# Changing an antibody Fv against a cupin domain-containing protein

The starting design is an antibody Fv that lies along the N-terminal strand of its target, a cupin domain-containing protein from Pseudomonadota. All structures and binding effects here are predicted in silico, not measured.

Target sequence: MPIKLEITIPPHTALPWHQHPVPNTAYVVSGELTVEDRLSGKSLKVSAGQAFAESVNASHRGVTGDKEAVVIVTYSGVEEIPLSIPDKGEKAEFEHIK

Starting design: VH: QVQLVQSGAEVKKPGSSVKVSCKASGGTLRISVVSWVRQAPGQGLEWMGWIVPILGMANYAQKFQGRVIITADESSNTAYMELNSLKSEDTAVYYCAKPSRNPDDDTISLPGLALEIWGQGTMVTVSS VL: DIVLTQTPLSLPVSLGDQASISCRSSQSLLASNGNNYLHWYLQKPGQSPKLLIYKASNRASGVPDRFSGSGSGTDFTLKISRVEAEDLGVYFCSQDAYSFTHTFGAGTKLELK

Numbering is sequential along each chain, not by an antibody scheme. In CDR-H3, heavy D106, I108 and L110 pair backbone to backbone with target K4, E6 and T8. In CDR-H2, heavy L55 rests against target L5, Y75 and L83, while light F100 in CDR-L3 covers target I7 through P10 and F94. Each candidate is built from the best design so far, called the parent.

## Heavy R30W + I54E

Heavy R30 in CDR-H1 hydrogen-bonds to the backbone of target V78 and E79, and heavy I54 in CDR-H2 leans on target L83. Predicted binding gets worse with this pair, so the parent stays. The candidate cannot be placed reliably. Putting a charge against leucine may be costly, but that effect cannot be separated from losing the arginine.

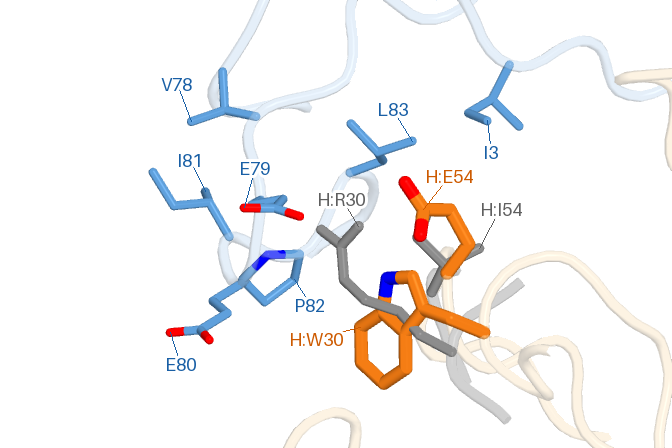
Heavy R30W and I54E with target I3 and V78 through L83, showing old side chains in gray, new ones in orange and target residues in blue. The close-ups each come from a single predicted structure, whose polar contacts are dashed; the text follows the consensus of the predictions, so the two can differ.

## Heavy D106N

Heavy D106 in CDR-H3 pairs with target K4 through the backbone. For the D106N variant, the predicted strength of binding grows, and it becomes the parent. Asparagine keeps the pairing and also nestles against target I3. A neutral amide is probably easier than a carboxylate to bury beside a hydrophobic side chain.

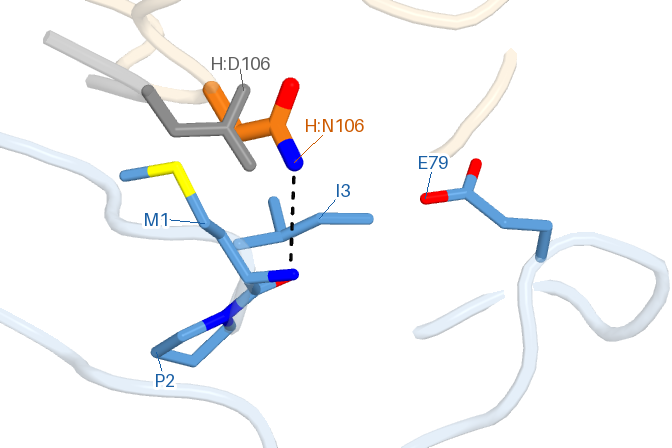
Heavy D106N with target M1, P2, I3 and E79.

## Heavy I31L + L55Y + G56T + N106W

Heavy I31 has no lasting target contact. Heavy L55 sits against target L5, Y75, L83 and S84, heavy G56 grazes target S84, P86 and A92, and heavy N106 meets target I3 and K4. With these changes, the binder is predicted to rank far below the parent and is dropped. No dependable binding arrangement emerges. Added bulk at heavy 55, 56 and 106 may crowd the interface, though no single change can be blamed.

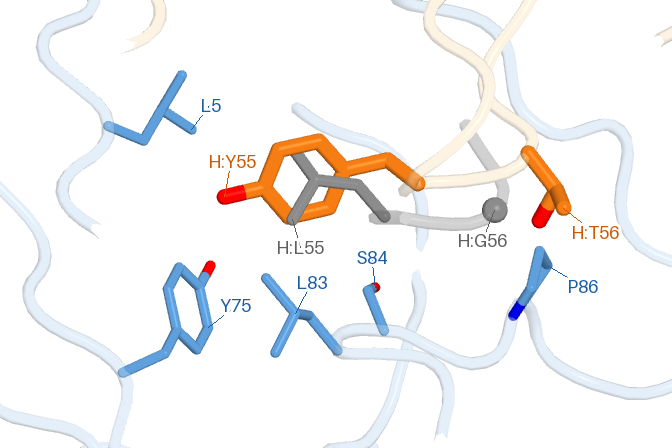
Heavy L55Y and G56T with target L5, Y75, L83, S84 and P86.

## Heavy I31L

The CDR-H1 change is now tried alone, at a position with no steady hold on the target. Predicted binding stays about where it was, and the parent is kept. Heavy L31 reaches target I3 while heavy I54 lets go of it, apparently an even trade. The previous loss therefore probably involves the other changes.

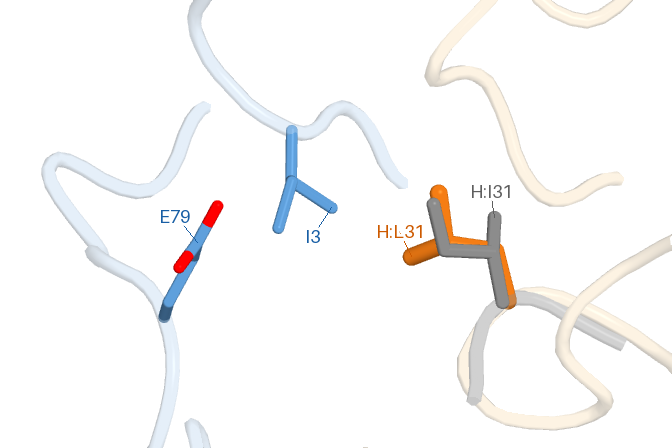
Heavy I31L with target I3 and E79.

## Heavy L55I + S109G + L110F + light F100Q

Heavy L55 occupies the patch around target Y75, and heavy S109 brushes target E6. Heavy L110 lies on target L5 and I7 and pairs with the strand, while light F100 covers target I7 through P10 and F94. For this variant, predicted binding strength shrinks sharply, and the parent stays. Its position on the target is uncertain. Plausibly, glycine loosens the paired loop and the other changes spoil hydrophobic packing, but their shares are unknown.

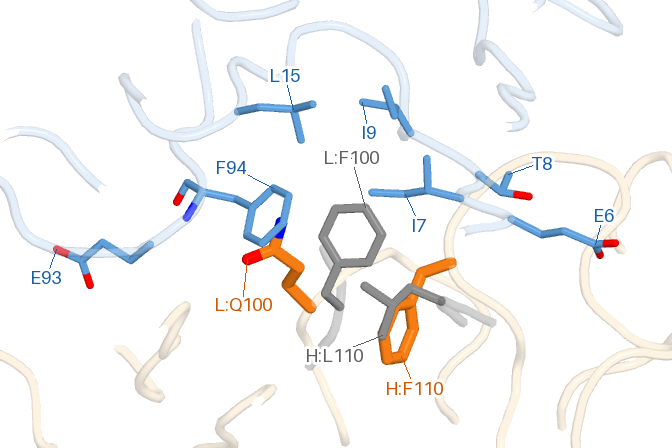
Heavy L110F and light F100Q, laid onto the earlier design's pose, with target E6 through I9, L15, E93 and F94.

## Heavy L29I

Heavy L29 in CDR-H1 makes no persistent contact with the target. With L29I, the binder is expected to rank alongside the parent, which is retained. Isoleucine also stays clear of the target, so the interface probably has little to register.

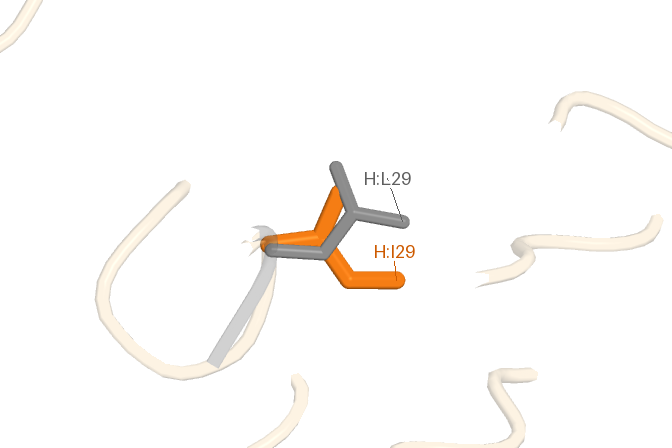
Heavy L29I, with no target residue close enough to be drawn.

## Heavy L110H + light F100Y

Heavy L110 and light F100 both rest on target I7 and the residues around it. When it comes to this pair, predicted binding gets much worse, and neither change is kept. No trustworthy placement is found. Both changes bring polar groups to a largely hydrophobic surface, where they may lack partners, but either could be responsible.

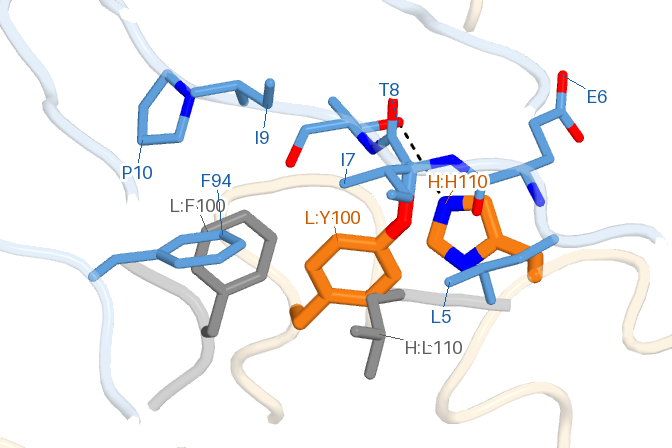
Heavy L110H and light F100Y with target L5 through P10 and F94.

## Light A31H + A97K

Neither light A31 in CDR-L1 nor light A97 in CDR-L3 touches the target consistently. For this variant, the computed strength of binding grows, and it becomes the parent. Light H31 hydrogen-bonds to target T8 and lies against T8 and V70, while light K97 forms a salt bridge with target E68. The longer side chains seem to span gaps that alanine leaves open, though neither is tested alone.

The Fv also shifts. Heavy L55 now meets target I3, heavy S109 bonds to target E6, and light S32 bonds to target S30. In exchange, heavy I54 leaves target L83, and heavy A58 and Q65 lose their hydrogen bonds to target A92 and E93.

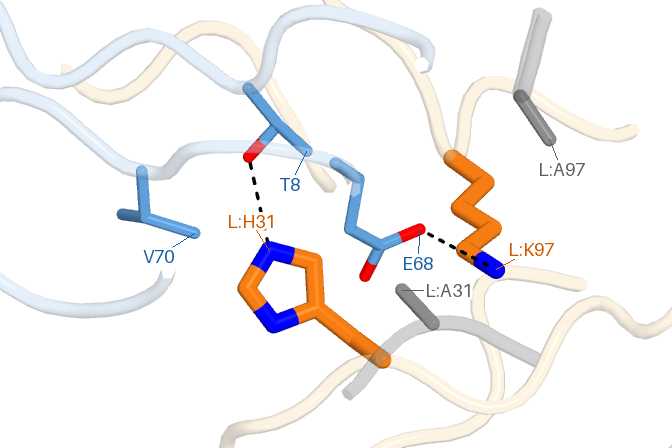
Light A31H and A97K with target T8, E68 and V70.

## Heavy I54V + R101K + S109R + light H102R

Heavy I54 touches target I3, and heavy S109 hydrogen-bonds to target E6. Heavy R101 and light H102 have no regular target contact. With these changes, the binder is predicted to rank above the parent and replaces it.

Heavy V54 keeps target I3, and heavy R109 lies along target E6 and forms a salt bridge with it. Heavy K101 and light R102 remain off the target. Elsewhere, heavy N106 bonds to the backbone of target M1, and heavy Y60 and Q62 reach target A92 and E93. The new charge pair is a plausible source of the gain, but it is not isolated.

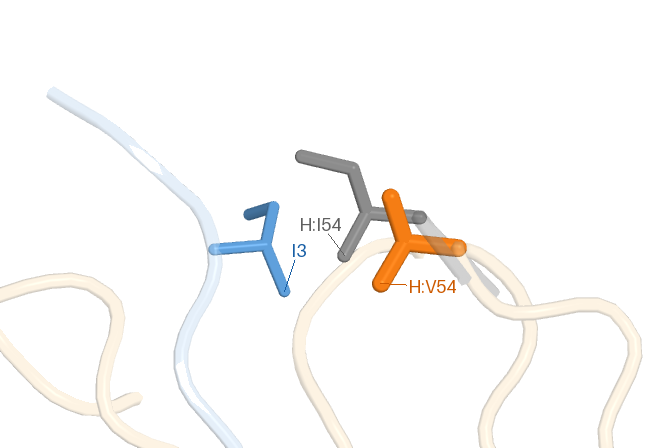
Heavy I54V with target I3.

## Light S99L

Light S99 in CDR-L3 rests against target I7 and bonds to the backbone of target T8 through both its main chain and its hydroxyl. Here predicted binding gets worse, so serine stays. Leucine holds none of these contacts, and heavy Y60, Q62 and Q65 come away from target K91 through E93. The larger side chain probably cannot fit this close to the strand.

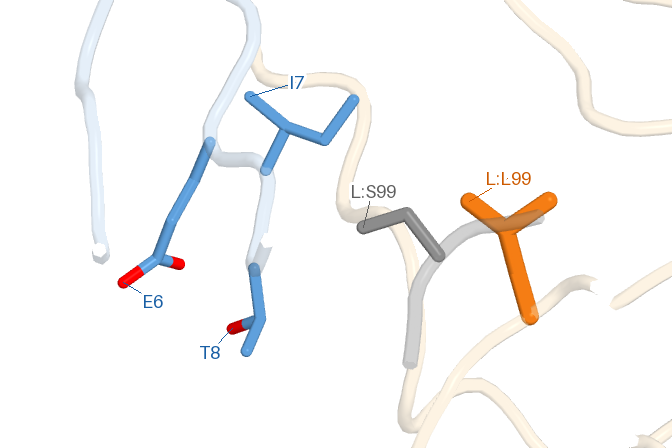
Light S99L with target E6, I7 and T8.

## Heavy L55V + D104L + N106I + R109K

Heavy L55 contacts target I3, L5, Y75 and L83, and heavy D104 skims target M1. Heavy N106 engages target M1, I3 and K4, and heavy R109 pairs with target E6. For this variant, the predicted strength of binding shrinks, and the parent stands.

Heavy V55 keeps target Y75 and L83 and gains backbone bonds to L83 and S84, but no longer reaches I3 or L5. Heavy L104 is off the target, heavy I106 only grazes target K4, and heavy K109 touches target E6 without a salt bridge. Together these suggest a looser grip on the N-terminal strand.

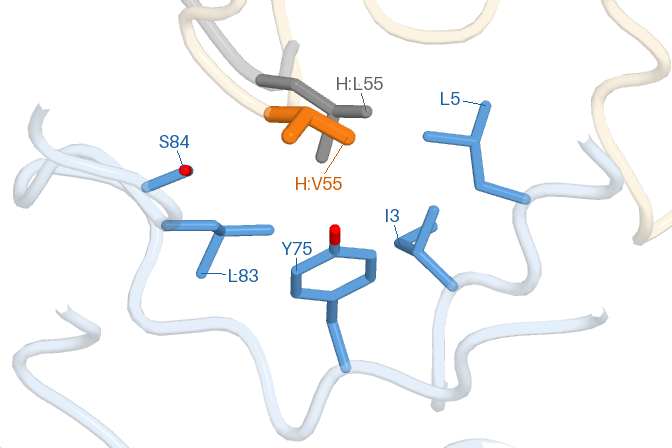
Heavy L55V with target I3, L5, Y75, L83 and S84.

## Heavy N59K

Heavy N59 in CDR-H2 only brushes target A92, E93 and F94. With N59K, the binder is expected to rank level with the parent and is not adopted. Lysine hydrogen-bonds to the backbone of target A92, but heavy Q65 loses target K91 and heavy L110 loses target I7. The gain and losses may cancel.

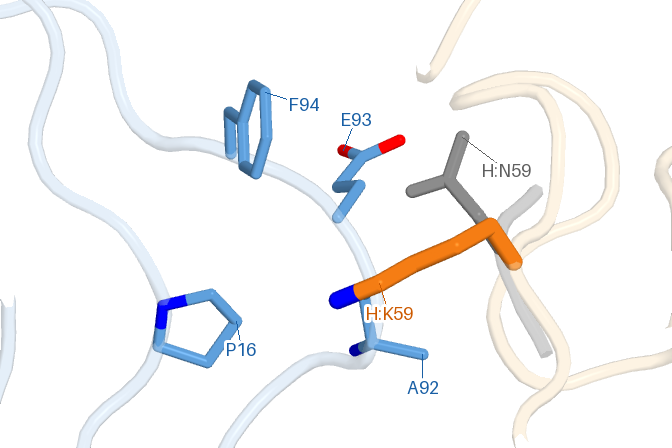
Heavy N59K with target P16, A92, E93 and F94.

## Light S99A

This change removes the hydroxyl that light S99 offers to the backbone of target T8. Predicted binding stays roughly where it was, and the parent is unchanged. Alanine keeps the contact with target I7 and the main-chain bond to T8, although heavy L110 slips off target L5. Set beside leucine, this suggests that small size matters more than the hydroxyl.

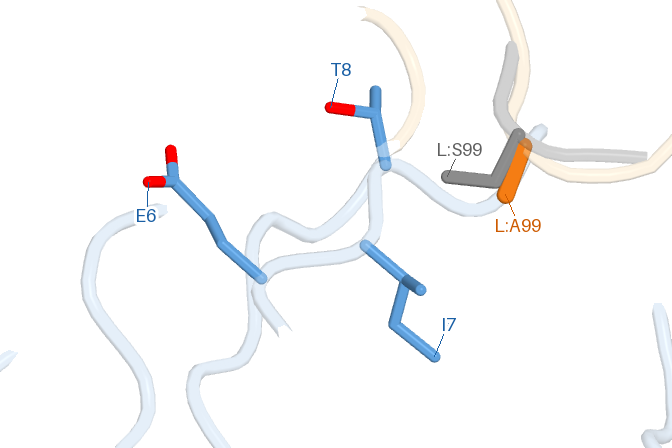
Light S99A with target E6, I7 and T8.

## Light S32G

Light S32 in CDR-L1 hydrogen-bonds to target S30. For the S32G variant, the modelled strength of binding persists, and the parent is kept. Glycine loses that bond and merely skirts target E68, while heavy Q65 picks up target E93. The serine's bond seems to contribute little, perhaps because water can replace it.

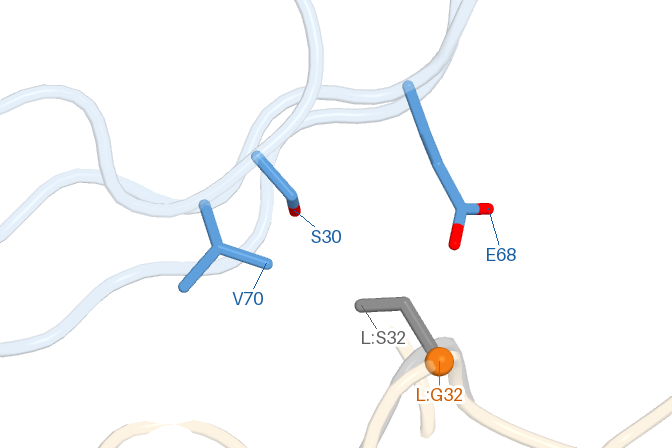
Light S32G with target S30, E68 and V70.

## Heavy M57L + D105H

Heavy M57 in CDR-H2 leans on target L5, and heavy D105 in CDR-H3 lightly touches target M1 and P2. With this pair, the binder is predicted to rank alongside the parent, which stays. Heavy L57 only just reaches target L5, heavy H105 has no steady contact, and heavy N106 loses its bond to target M1. These contacts appear dispensable.

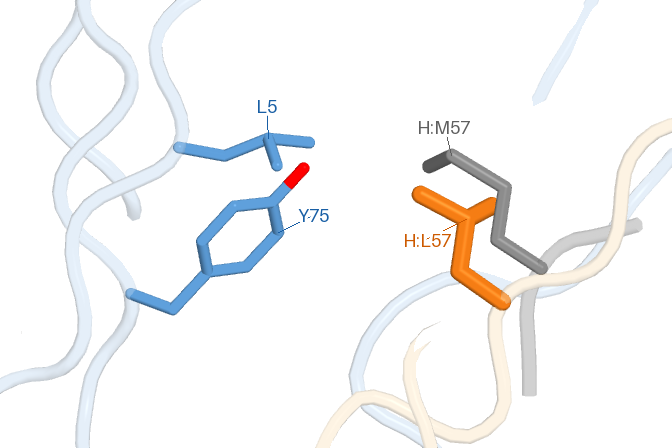
Heavy M57L with target L5 and Y75.

## Heavy R30Y

Heavy R30 now makes only glancing contact with target I3. When it comes to R30Y, predicted binding is about the same, and arginine stays. Tyrosine finds no stable partner, while heavy Y60 loses target A92 and heavy L110 loses target I7. Heavy 30 probably matters little in this pose.

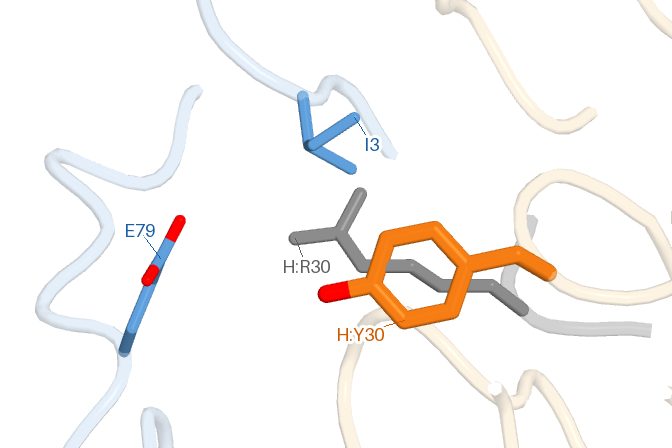
Heavy R30Y with target I3 and E79.

## Heavy L55W + I108R

Heavy L55 lies against target I3, L5, Y75 and L83. Heavy I108 touches target L5 and pairs with the backbone of target K4 and E6. For this variant, predicted binding strength shrinks, and it is set aside.

Heavy R108 preserves the isoleucine's contacts. Heavy W55 keeps target L5 and Y75 and hydrogen-bonds to Y75 and S84, but gives up I3 and L83. Heavy V54 and M57 reach target L83 and S84, while heavy M57, Q62 and N106 lose contacts with target L5, E93 and M1, respectively. The contacts alone do not explain the drop, though a bulky ring or a charge beside target L5 may be costly.

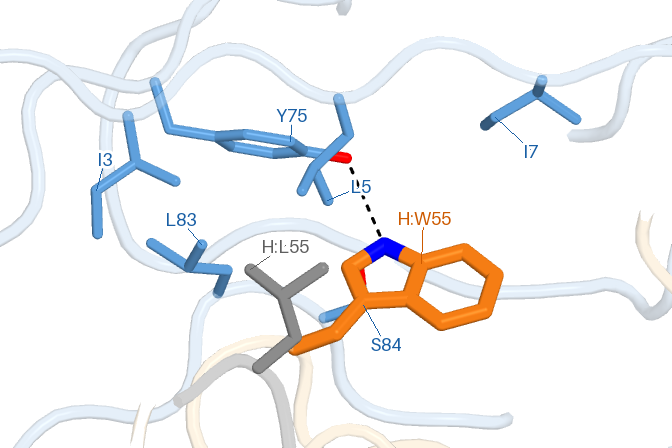
Heavy L55W with target I3, L5, I7, Y75, L83 and S84.

## The best design overall

The best design carries heavy I54V + R101K + D106N + S109R and light A31H + A97K + H102R. It is predicted to bind far better than the start, with moderate confidence in the modelled interface.

Final design: VH: QVQLVQSGAEVKKPGSSVKVSCKASGGTLRISVVSWVRQAPGQGLEWMGWIVPVLGMANYAQKFQGRVIITADESSNTAYMELNSLKSEDTAVYYCAKPSKNPDDNTIRLPGLALEIWGQGTMVTVSS VL: DIVLTQTPLSLPVSLGDQASISCRSSQSLLHSNGNNYLHWYLQKPGQSPKLLIYKASNRASGVPDRFSGSGSGTDFTLKISRVEAEDLGVYFCSQDKYSFTRTFGAGTKLELK

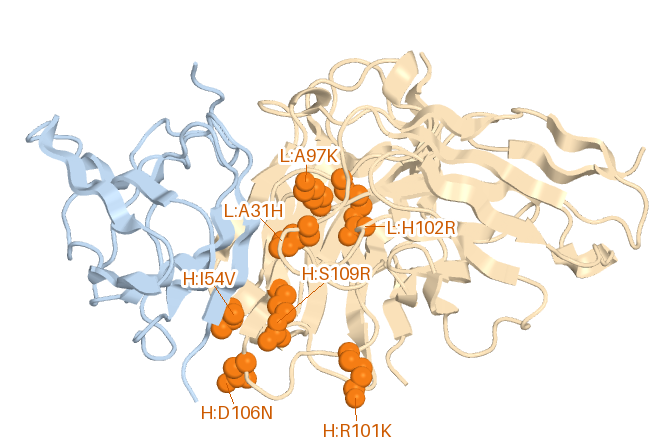
The whole final complex, with the target in pale blue, the binder in pale orange and side chains that differ from the start as orange spheres.

## What this target wants from a binder

The predictions favor a binder that pairs with the target's N-terminal strand: heavy 106, 108 and 110 along target K4 and E6, and light 99 at target T8. Heavy 106 does better with neutral asparagine than with aspartate. Light 99 should stay small, as serine or alanine, avoiding the bulk of leucine.

They also favor hydrophobic cover from heavy L55 on target I3, L5, Y75 and L83, heavy L110 on target L5 and I7, and light F100 on target I7, L15 and F94. Every candidate that replaces one of these is predicted to bind worse, though always with other changes present, so keeping them is the cautious choice.

Around this core, the favored design sets heavy R109 against target E6, light K97 against target E68, and light H31 against target T8, each introduced as part of a group. The changes tried at heavy 29, 31, 57, 59 and 105, light 32, and heavy R30Y make little predicted difference. What the predictions discourage is trading away strand pairing or adding bulk and polarity to the hydrophobic core, even when new hydrogen bonds appear.